The surface covered by the binder on the phosphohistidine phosphatase from Echinicola consisted mainly of one face of a helix and the neighbouring C-terminal strand. The helix presented charged and polar side chains around a valine, while the strand offered backbone groups for pairing with another strand. The starting design, a minibinder of 65 residues, laid its third strand along this edge and met the helix chiefly with a loop and its second strand. All structures and effects described here were computed rather than measured, by comparing how a structure prediction model rated each interface.

Target sequence: MTKVLTLLRHGEAEYGHGQEKDFSRKLTSAGKLKLERLTNVLAERNLNYDVVISSTAVRTYKTTEIVLKAIQTDECTFLDSLYLADVQTILDYCGSLPNKYNKVMVVGHNPGISAFLSFITGEYLISLQPGMMAMVDFEVDAWEIAITRGMGNLVEILQ

Starting binder sequence: MEFVSLTIEPLSPRYPDLLEVVIRWRRPDAPDPEDESMDPRMTDVIDVNDPNARQELRDFLDKYL

Computed backbone of the complex, before any changes:
């Protein structure tokens, strides 16, 4: 039995200042277009997830909304705690996921989401760019075990 | 990692103007060297009708290859 974790960094967003203004930054037109091309790939792969989990920022919400057009998911959850979350917050959350979930997508922010990817896979030269997706497989059946240093097999980076 | 291949193919008949550009590597510690399904991939999808398509391809290759 395998666990599959897909990490998506939100699409390119407009420039902004301050945390409240940062929270409300919208996707650029180019960011939306790139995400729409990504959705064509996802549709061709007939991807499905047990849950999609997203930060609540405007840019991650909109990224998730676009991607949901092309994938199937049983649940979609938005969490304030994932907004600009550091790596430890992401590790704690994902390590505590119910084991009934086998295929999970997380939509979030750098640097935390890229640091999380590096930790679980041991691949330290890859930083997720806006709209970039990483797919990771685990040969275990518990998230507590999967979400440990180097347990994940990096399958693909898609942009 | 060791470079394995670069492929450029149409994404599918449904999307004939989208090119799937895939760089594939092999980990030195890969458990089964004959099983390509475990090779890490870097994939970019490029719209041939985009006036920036050539530059996008160049940027992708320069960054990852």
């Amino acid at each position: 039995m395998t666990k599959v974790l897909t990490l998506l960094r939100h699409g390119e967003a407009e420039y902004g200042h301050g945390q409240e203004k940062d929270f409300s930054r919208k996707l650029t037109s180019a960011g939306k277009l790139k995400l729409e091309r990504l959705t064509n790939v996802l549709a061709e792969r007939n991807l499905n997830y047990d849950v999609v989990i997203s930060s609540t920022a405007v840019r991650t919400y909109k990224t998730t909304e676009i991607v949901l057009k092309a994938i199937q998911t049983d649940e979609c959850t938005f969490l304030d705690s994932l907004y600009l979350a550091d790596v430890q917050t992401i590790l704690d959350y994902c390590g505590s996921l119910p084991n009934k979930y086998n295929k999970v997508m997380v939509v979030g922010h750098n640097p935390g989401i890229s640091a999380f990817l590096s930790f679980i896979t041991g691949e330290y030269l890859i930083s997720l760019q806006p709209g970039m997706m990483a797919m990771v497989d685990f040969e275990v059946d518990a998230w507590e075990i999967a979400i440990t240093r180097g347990m994940g097999n990096l399958v693909e980076i898609l942009q | 990692m060791e470079f394995v291949s670069l492929t450029i193919e149409p994404l599918s008949p449904r999307y004939p103007d989208l090119l799937e550009v895939v760089i594939r590597w092999r980990r030195p510690d890969a458990p089964d060297p004959e099983d390509e399904s475990m090779d890490p991939r870097m994939t970019d999808v490029i719209d041939v009708n985009d006036p920036n398509a050539r530059q996008e391809l160049r940027d992708f290759l320069d960054k990852y290859l």

Each round altered the best design so far, termed the reference, and was judged against it.

The first round made the change Met42Tyr in the binder's third strand, where the methionine rested against target Ile157. Predicted affinity fell sharply, and the variant could not be placed on the target with confidence. The larger, stiffer ring may have been hard to accommodate among the binder residues then surrounding it, although there was no reliable structure to confirm this.

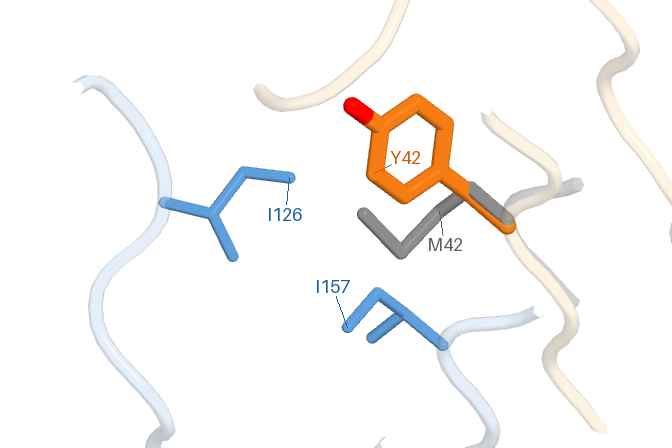
Met42Tyr overlaid on the reference pose, with the old side chain in gray, the new one in orange and target Ile126 and Ile157 in blue. Only one of the repeated predictions is pictured each time, with dashes for its possible hydrogen bonds; the text goes by what most predictions agree on, which may be fewer bonds.

Further along the same strand, Ile46Tyr replaced a residue that only grazed target Arg37. The result was a predicted loss. The tyrosine found no lasting partner, and the backbone of adjacent binder Val45 lost its hydrogen bonds to target Arg37 and Gln159, suggesting that the ring had disturbed the seating of the strand.

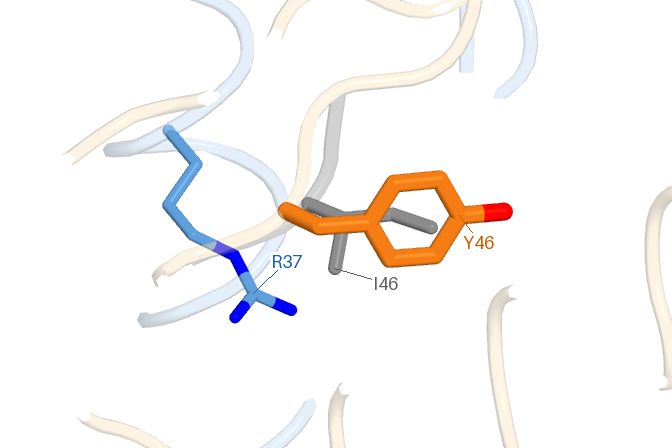
Ile46Tyr beside target Arg37.

Round three introduced Arg41Asn. This third-strand arginine paired through its backbone with target Val155 and Ile157, and its side chain lay against target Glu156 in a salt bridge, though close to the like charge of target Arg45. A large predicted loss followed, with no dependable binding pose. Asparagine is short, neutral and less inclined to form strands, so it probably sacrificed the salt bridge and weakened the pairing.

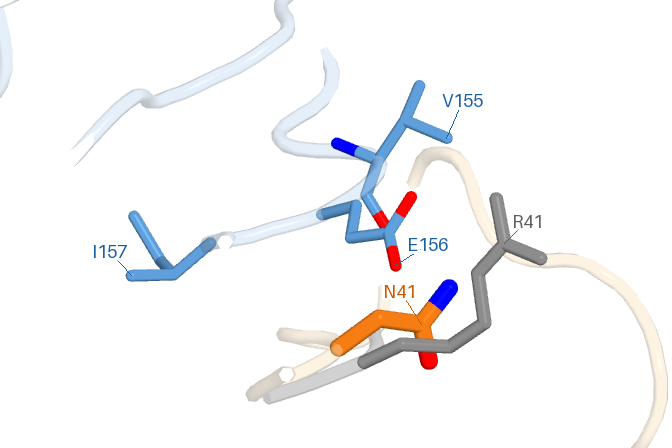
Arg41Asn overlaid on the reference pose, with target Val155, Glu156 and Ile157.

In the binder's loop, Tyr15His altered a residue that lay against Asn40 and Glu44 of the target helix. Predicted affinity rose, and the variant became the reference. Histidine touched the same residues, so the contacts did not explain the gain; a smaller, polar ring may simply have suited this polar patch better.

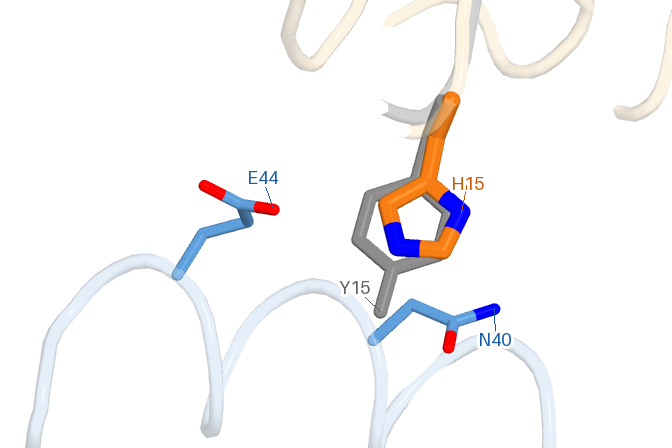
Tyr15His with target Asn40 and Glu44.

Next came Pro40Val, early in the third strand, where the proline made only glancing contact with target Leu154 and Val155. The change brought a predicted gain and was carried forward. Valine settled against Leu154, although binder Val45 lost its backbone hydrogen bond to target Gln159. The benefit plausibly came from hydrophobic packing by a branched residue that favors strand geometry.

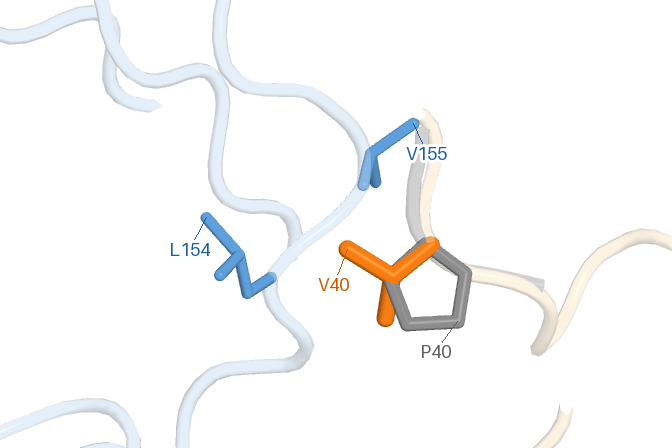
Pro40Val with target Leu154 and Val155.

Round six moved to the binder's helix with Lys63Arg, at a lysine that scarcely reached target Gln129 and Met132. Predicted affinity was essentially unchanged, and the reference kept its lysine. The arginine hydrogen-bonded to the backbone of target Ser127 and leaned on Gln129, but these additions apparently counted for little by themselves.

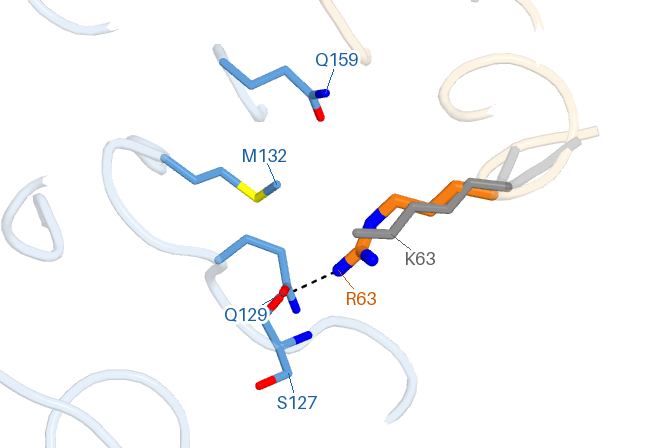
Lys63Arg with target Ser127, Gln129, Met132 and Gln159.

The change Leu11Pro removed a loop side chain that sat against target Asn40, Val41 and Glu44. There was neither a clear predicted gain nor a loss, and it was not adopted. Proline made no consistent contact, and binder Phe60 left target Gln159. However, binder Glu20 now met target Val41, and binder Asp44 and Val45 hydrogen-bonded to Gln159, which may have compensated.

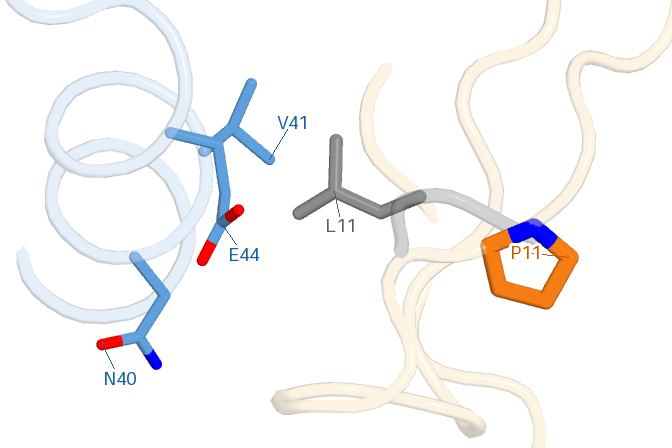
Leu11Pro with target Asn40, Val41 and Glu44.

With His15Val, round eight returned to the loop histidine lying against target Asn40 and Glu44. Predicted affinity fell. Valine only brushed Asn40 and no longer reached Glu44, so a short, nonpolar side chain seemed a poorer match for this patch than the histidine ring.

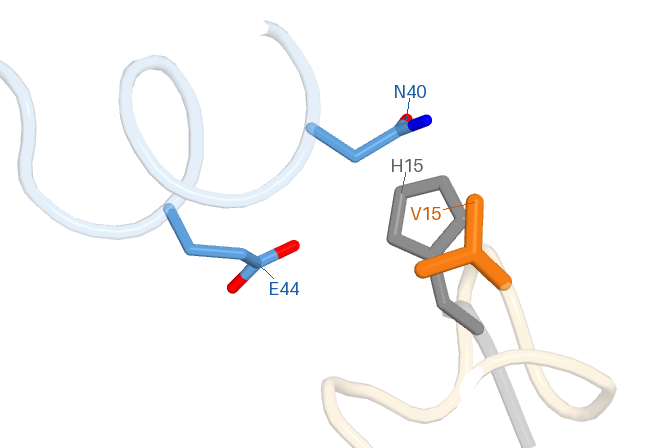
His15Val with target Asn40 and Glu44.

In the second strand, Glu20Gln neutralized a binder residue that formed a salt bridge with target Arg45. This produced a predicted loss. Glutamine retained only marginal contact with target Val41 and Arg45. Because the two side chains are almost the same size, the missing negative charge was the likely cause.

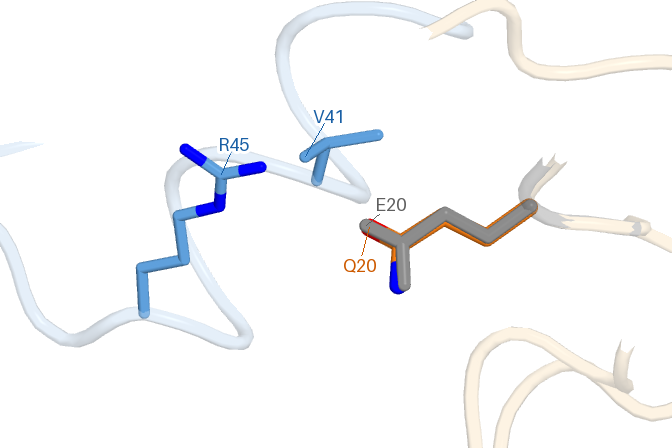
Glu20Gln with target Val41 and Arg45.

Round ten tested Tyr64His near the end of the binder's helix, where the tyrosine lightly touched target Met132, Ile157 and Gln159. Predicted affinity held about level, leaving the reference as it was. Histidine kept just a faint contact with Gln159; presumably the tyrosine had contributed too little for a smaller ring to matter.

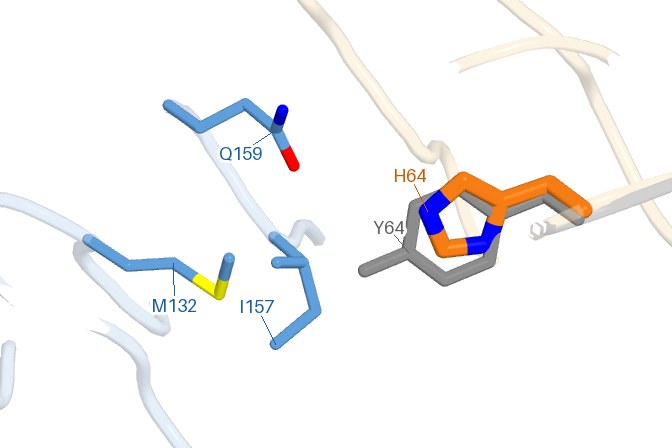
Tyr64His with target Met132, Ile157 and Gln159.

The loop change Ser12His replaced a serine that both touched target Glu44 and hydrogen-bonded to it. The outcome was a predicted loss. Histidine stayed against Glu44 without the hydrogen bond, and binder Leu11 lost contact with that glutamate. New hydrogen bonds from binder His15 to Glu44 and from binder Val45 to target Gln159 apparently did not make up for the close fit of the small hydroxyl.

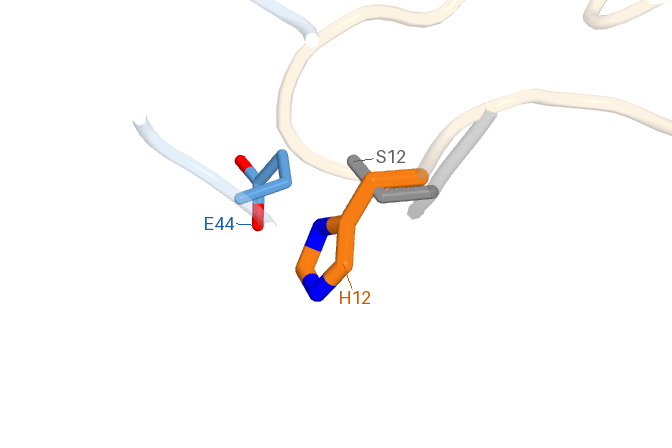
Ser12His beside target Glu44.

Round twelve combined His15Tyr, Met42Arg and Glu56Asp. In the reference, the histidine lay against target Asn40 and Glu44, the methionine against target Ile157, and the helix glutamate formed a salt bridge with target Arg37. Predicted affinity fell steeply, and no trustworthy pose emerged. Reversing an earlier gain, placing a charge beside a hydrophobic residue and shortening an acidic side chain could each have contributed, but their effects could not be separated.

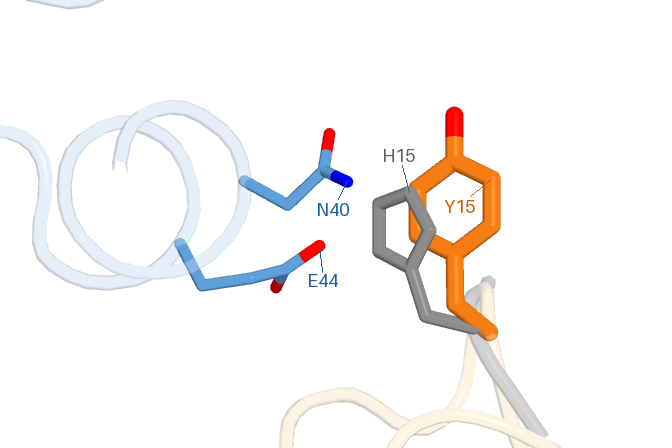
His15Tyr overlaid on the reference pose, with target Asn40 and Glu44.

In the loop preceding the third strand, Ser37Glu altered a residue at the very edge of contact with target Asn153. Predicted affinity hardly moved, and serine was retained. The glutamate had no persistent partner on the target, consistent with a position outside the working interface.

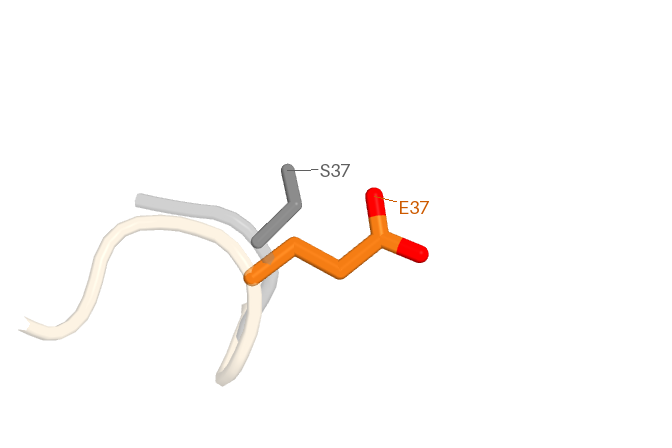
Ser37Glu, with no target residue near enough to be drawn.

Round fourteen made the change Phe60Arg in the binder's helix, where the aromatic ring rested on target Gln159. The predicted loss was large. Arginine still touched Gln159, but the salt bridge between binder Glu56 and target Arg37 disappeared. The new positive charge may have competed for Glu56, or removing the ring may have loosened the packing that positioned the helix.

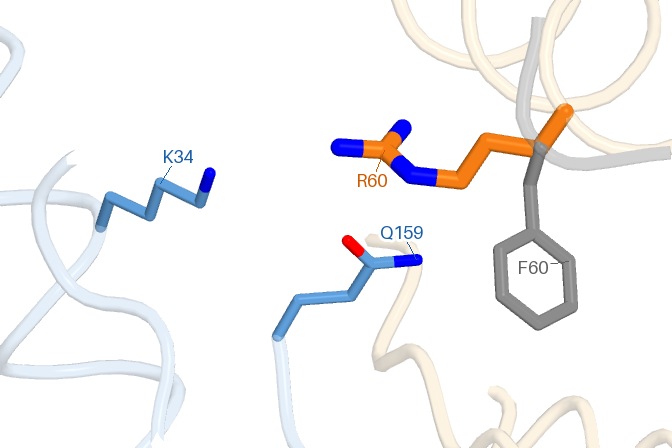
Phe60Arg with target Lys34 and Gln159.

Val40Ile then enlarged the strand residue that sat against target Leu154. No appreciable difference in affinity was predicted, so valine remained. Isoleucine made the same contact, suggesting that either branched hydrophobic residue could fill this site.

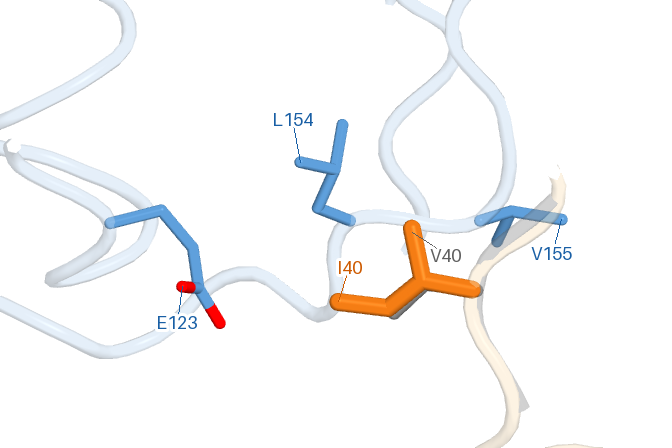
Val40Ile with target Glu123, Leu154 and Val155.

Round sixteen combined Met42Tyr, Lys63Arg and Tyr64Trp. The methionine rested on target Ile157, while the lysine only skimmed target Gln129 and Met132, and the tyrosine likewise Met132, Ile157 and Gln159. Predicted affinity rose, and all three changes entered the reference. Binder Tyr42 lay against Ile157, and binder Arg63 hydrogen-bonded to the backbone of target Ser127 while touching Gln129 and Met132. Binder Trp64 covered Met132 and Ile157 and hydrogen-bonded to Gln159, as suits a broad ring bearing a donor group.

Made singly on earlier references, Met42Tyr had caused a large predicted loss and Lys63Arg had been neutral. The three side chains may therefore have fitted together around this partly hydrophobic patch. Since Tyr64Trp was never tested alone, the gain could not be assigned to any one of them.

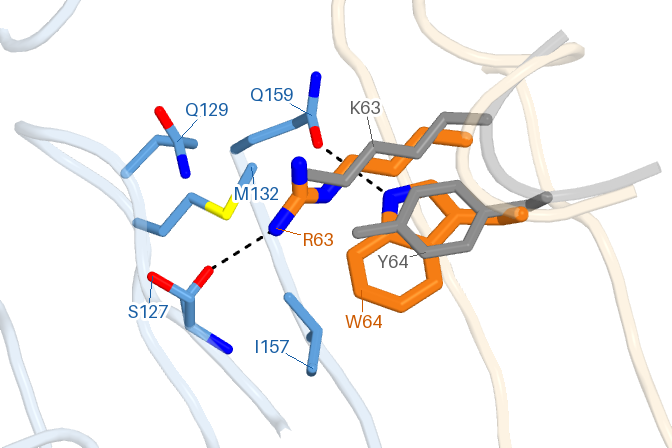
Tyr64Trp and Lys63Arg with target Ser127, Gln129, Met132, Ile157 and Gln159.

The next change, Met38Phe, affected a loop residue that by then only grazed target Asn153. Predicted affinity stayed much the same, and the change was not kept. The phenylalanine did not settle on the target, so its hydrophobic ring probably went unused at the interface.

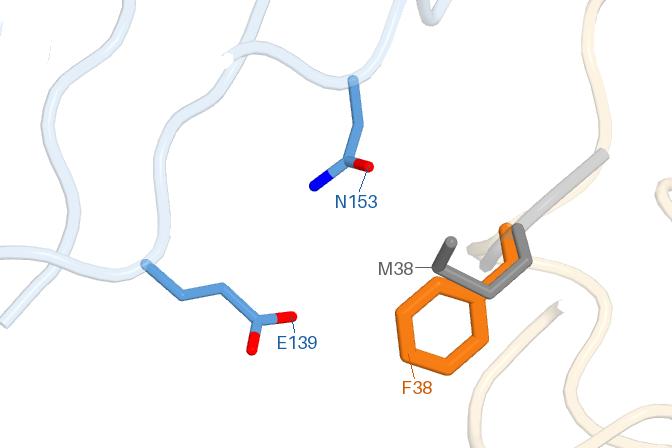
Met38Phe with target Glu139 and Asn153.

Val45Ala trimmed a third-strand residue whose side chain met target Val41 and whose backbone hydrogen-bonded to target Arg37. The predicted effect was negligible, and valine stayed. Alanine made only faint contacts with target Lys34, Arg37, Val41 and Gln159. Binder Glu56 also lost a salt bridge to Lys34, and binder Arg63 came away from target Met132. The contacts did not explain why this was tolerated.

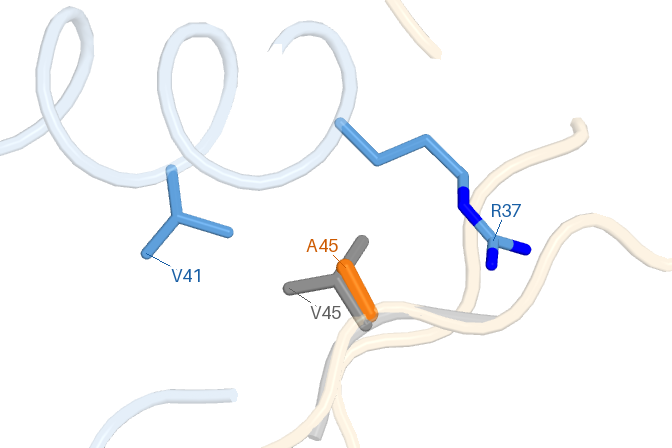
Val45Ala with target Arg37 and Val41.

Round nineteen introduced Ser12Lys at the loop serine that lay against target Glu44 and hydrogen-bonded to it. Predicted affinity fell. Despite its complementary charge, lysine touched Glu44 without forming a salt bridge or hydrogen bond. Elsewhere, binder Val45 regained its backbone bond to target Gln159, and binder Trp64 reached target Ile126. As with histidine, the likely cost was the loss of a short, well-placed hydroxyl.

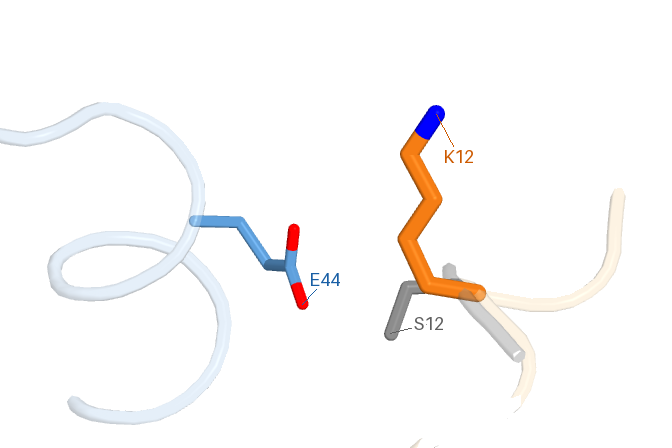
Ser12Lys beside target Glu44.

The best design overall was the one from round sixteen, carrying Tyr15His, Pro40Val, Met42Tyr, Lys63Arg and Tyr64Trp. It showed a large predicted gain over the starting design, and its interface was modelled with confidence.

Final binder sequence: MEFVSLTIEPLSPRHPDLLEVVIRWRRPDAPDPEDESMDVRYTDVIDVNDPNARQELRDFLDRWL

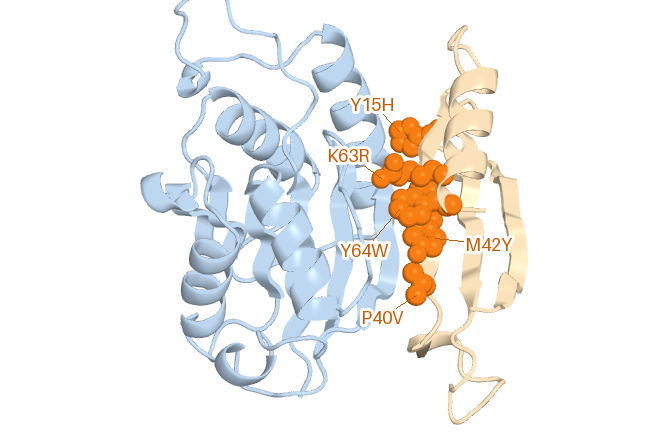
The whole final complex, with the target in pale blue, the binder in pale orange and the side chains that differ from the start as orange spheres.

Taken together, the predictions favored a binder strand paired with the backbone of target Val155, Ile157 and Gln159, here through binder Arg41 and Thr43, whose side chains also engaged target Glu156. Along that strand they preferred valine or isoleucine at position 40, against target Leu154, and arginine at 41. Opposite the target helix, they favored closely matched polar groups: serine at binder position 12 for target Glu44, histidine at 15 near target Asn40, and glutamate at 20 for target Arg45. Binder Glu56 formed salt bridges with target Lys34 and Arg37, although it was never changed alone. Around target Met132, Ile157 and Gln159, the preferred arrangement kept binder Phe60 and added Tyr42, Arg63 and Trp64 as a set.

The predictions disfavored larger side chains at binder position 12, valine at 15, neutral amides at 20 or 41, tyrosine at 46, arginine at 60, and tyrosine at 42 as a lone change to the starting design. The changes tried at 11, 37, 38 and 45 made little difference. Additional contacts did not by themselves ensure a predicted gain, and the favored designs preserved the central strand pairing and the salt bridges while improving the fit beside them.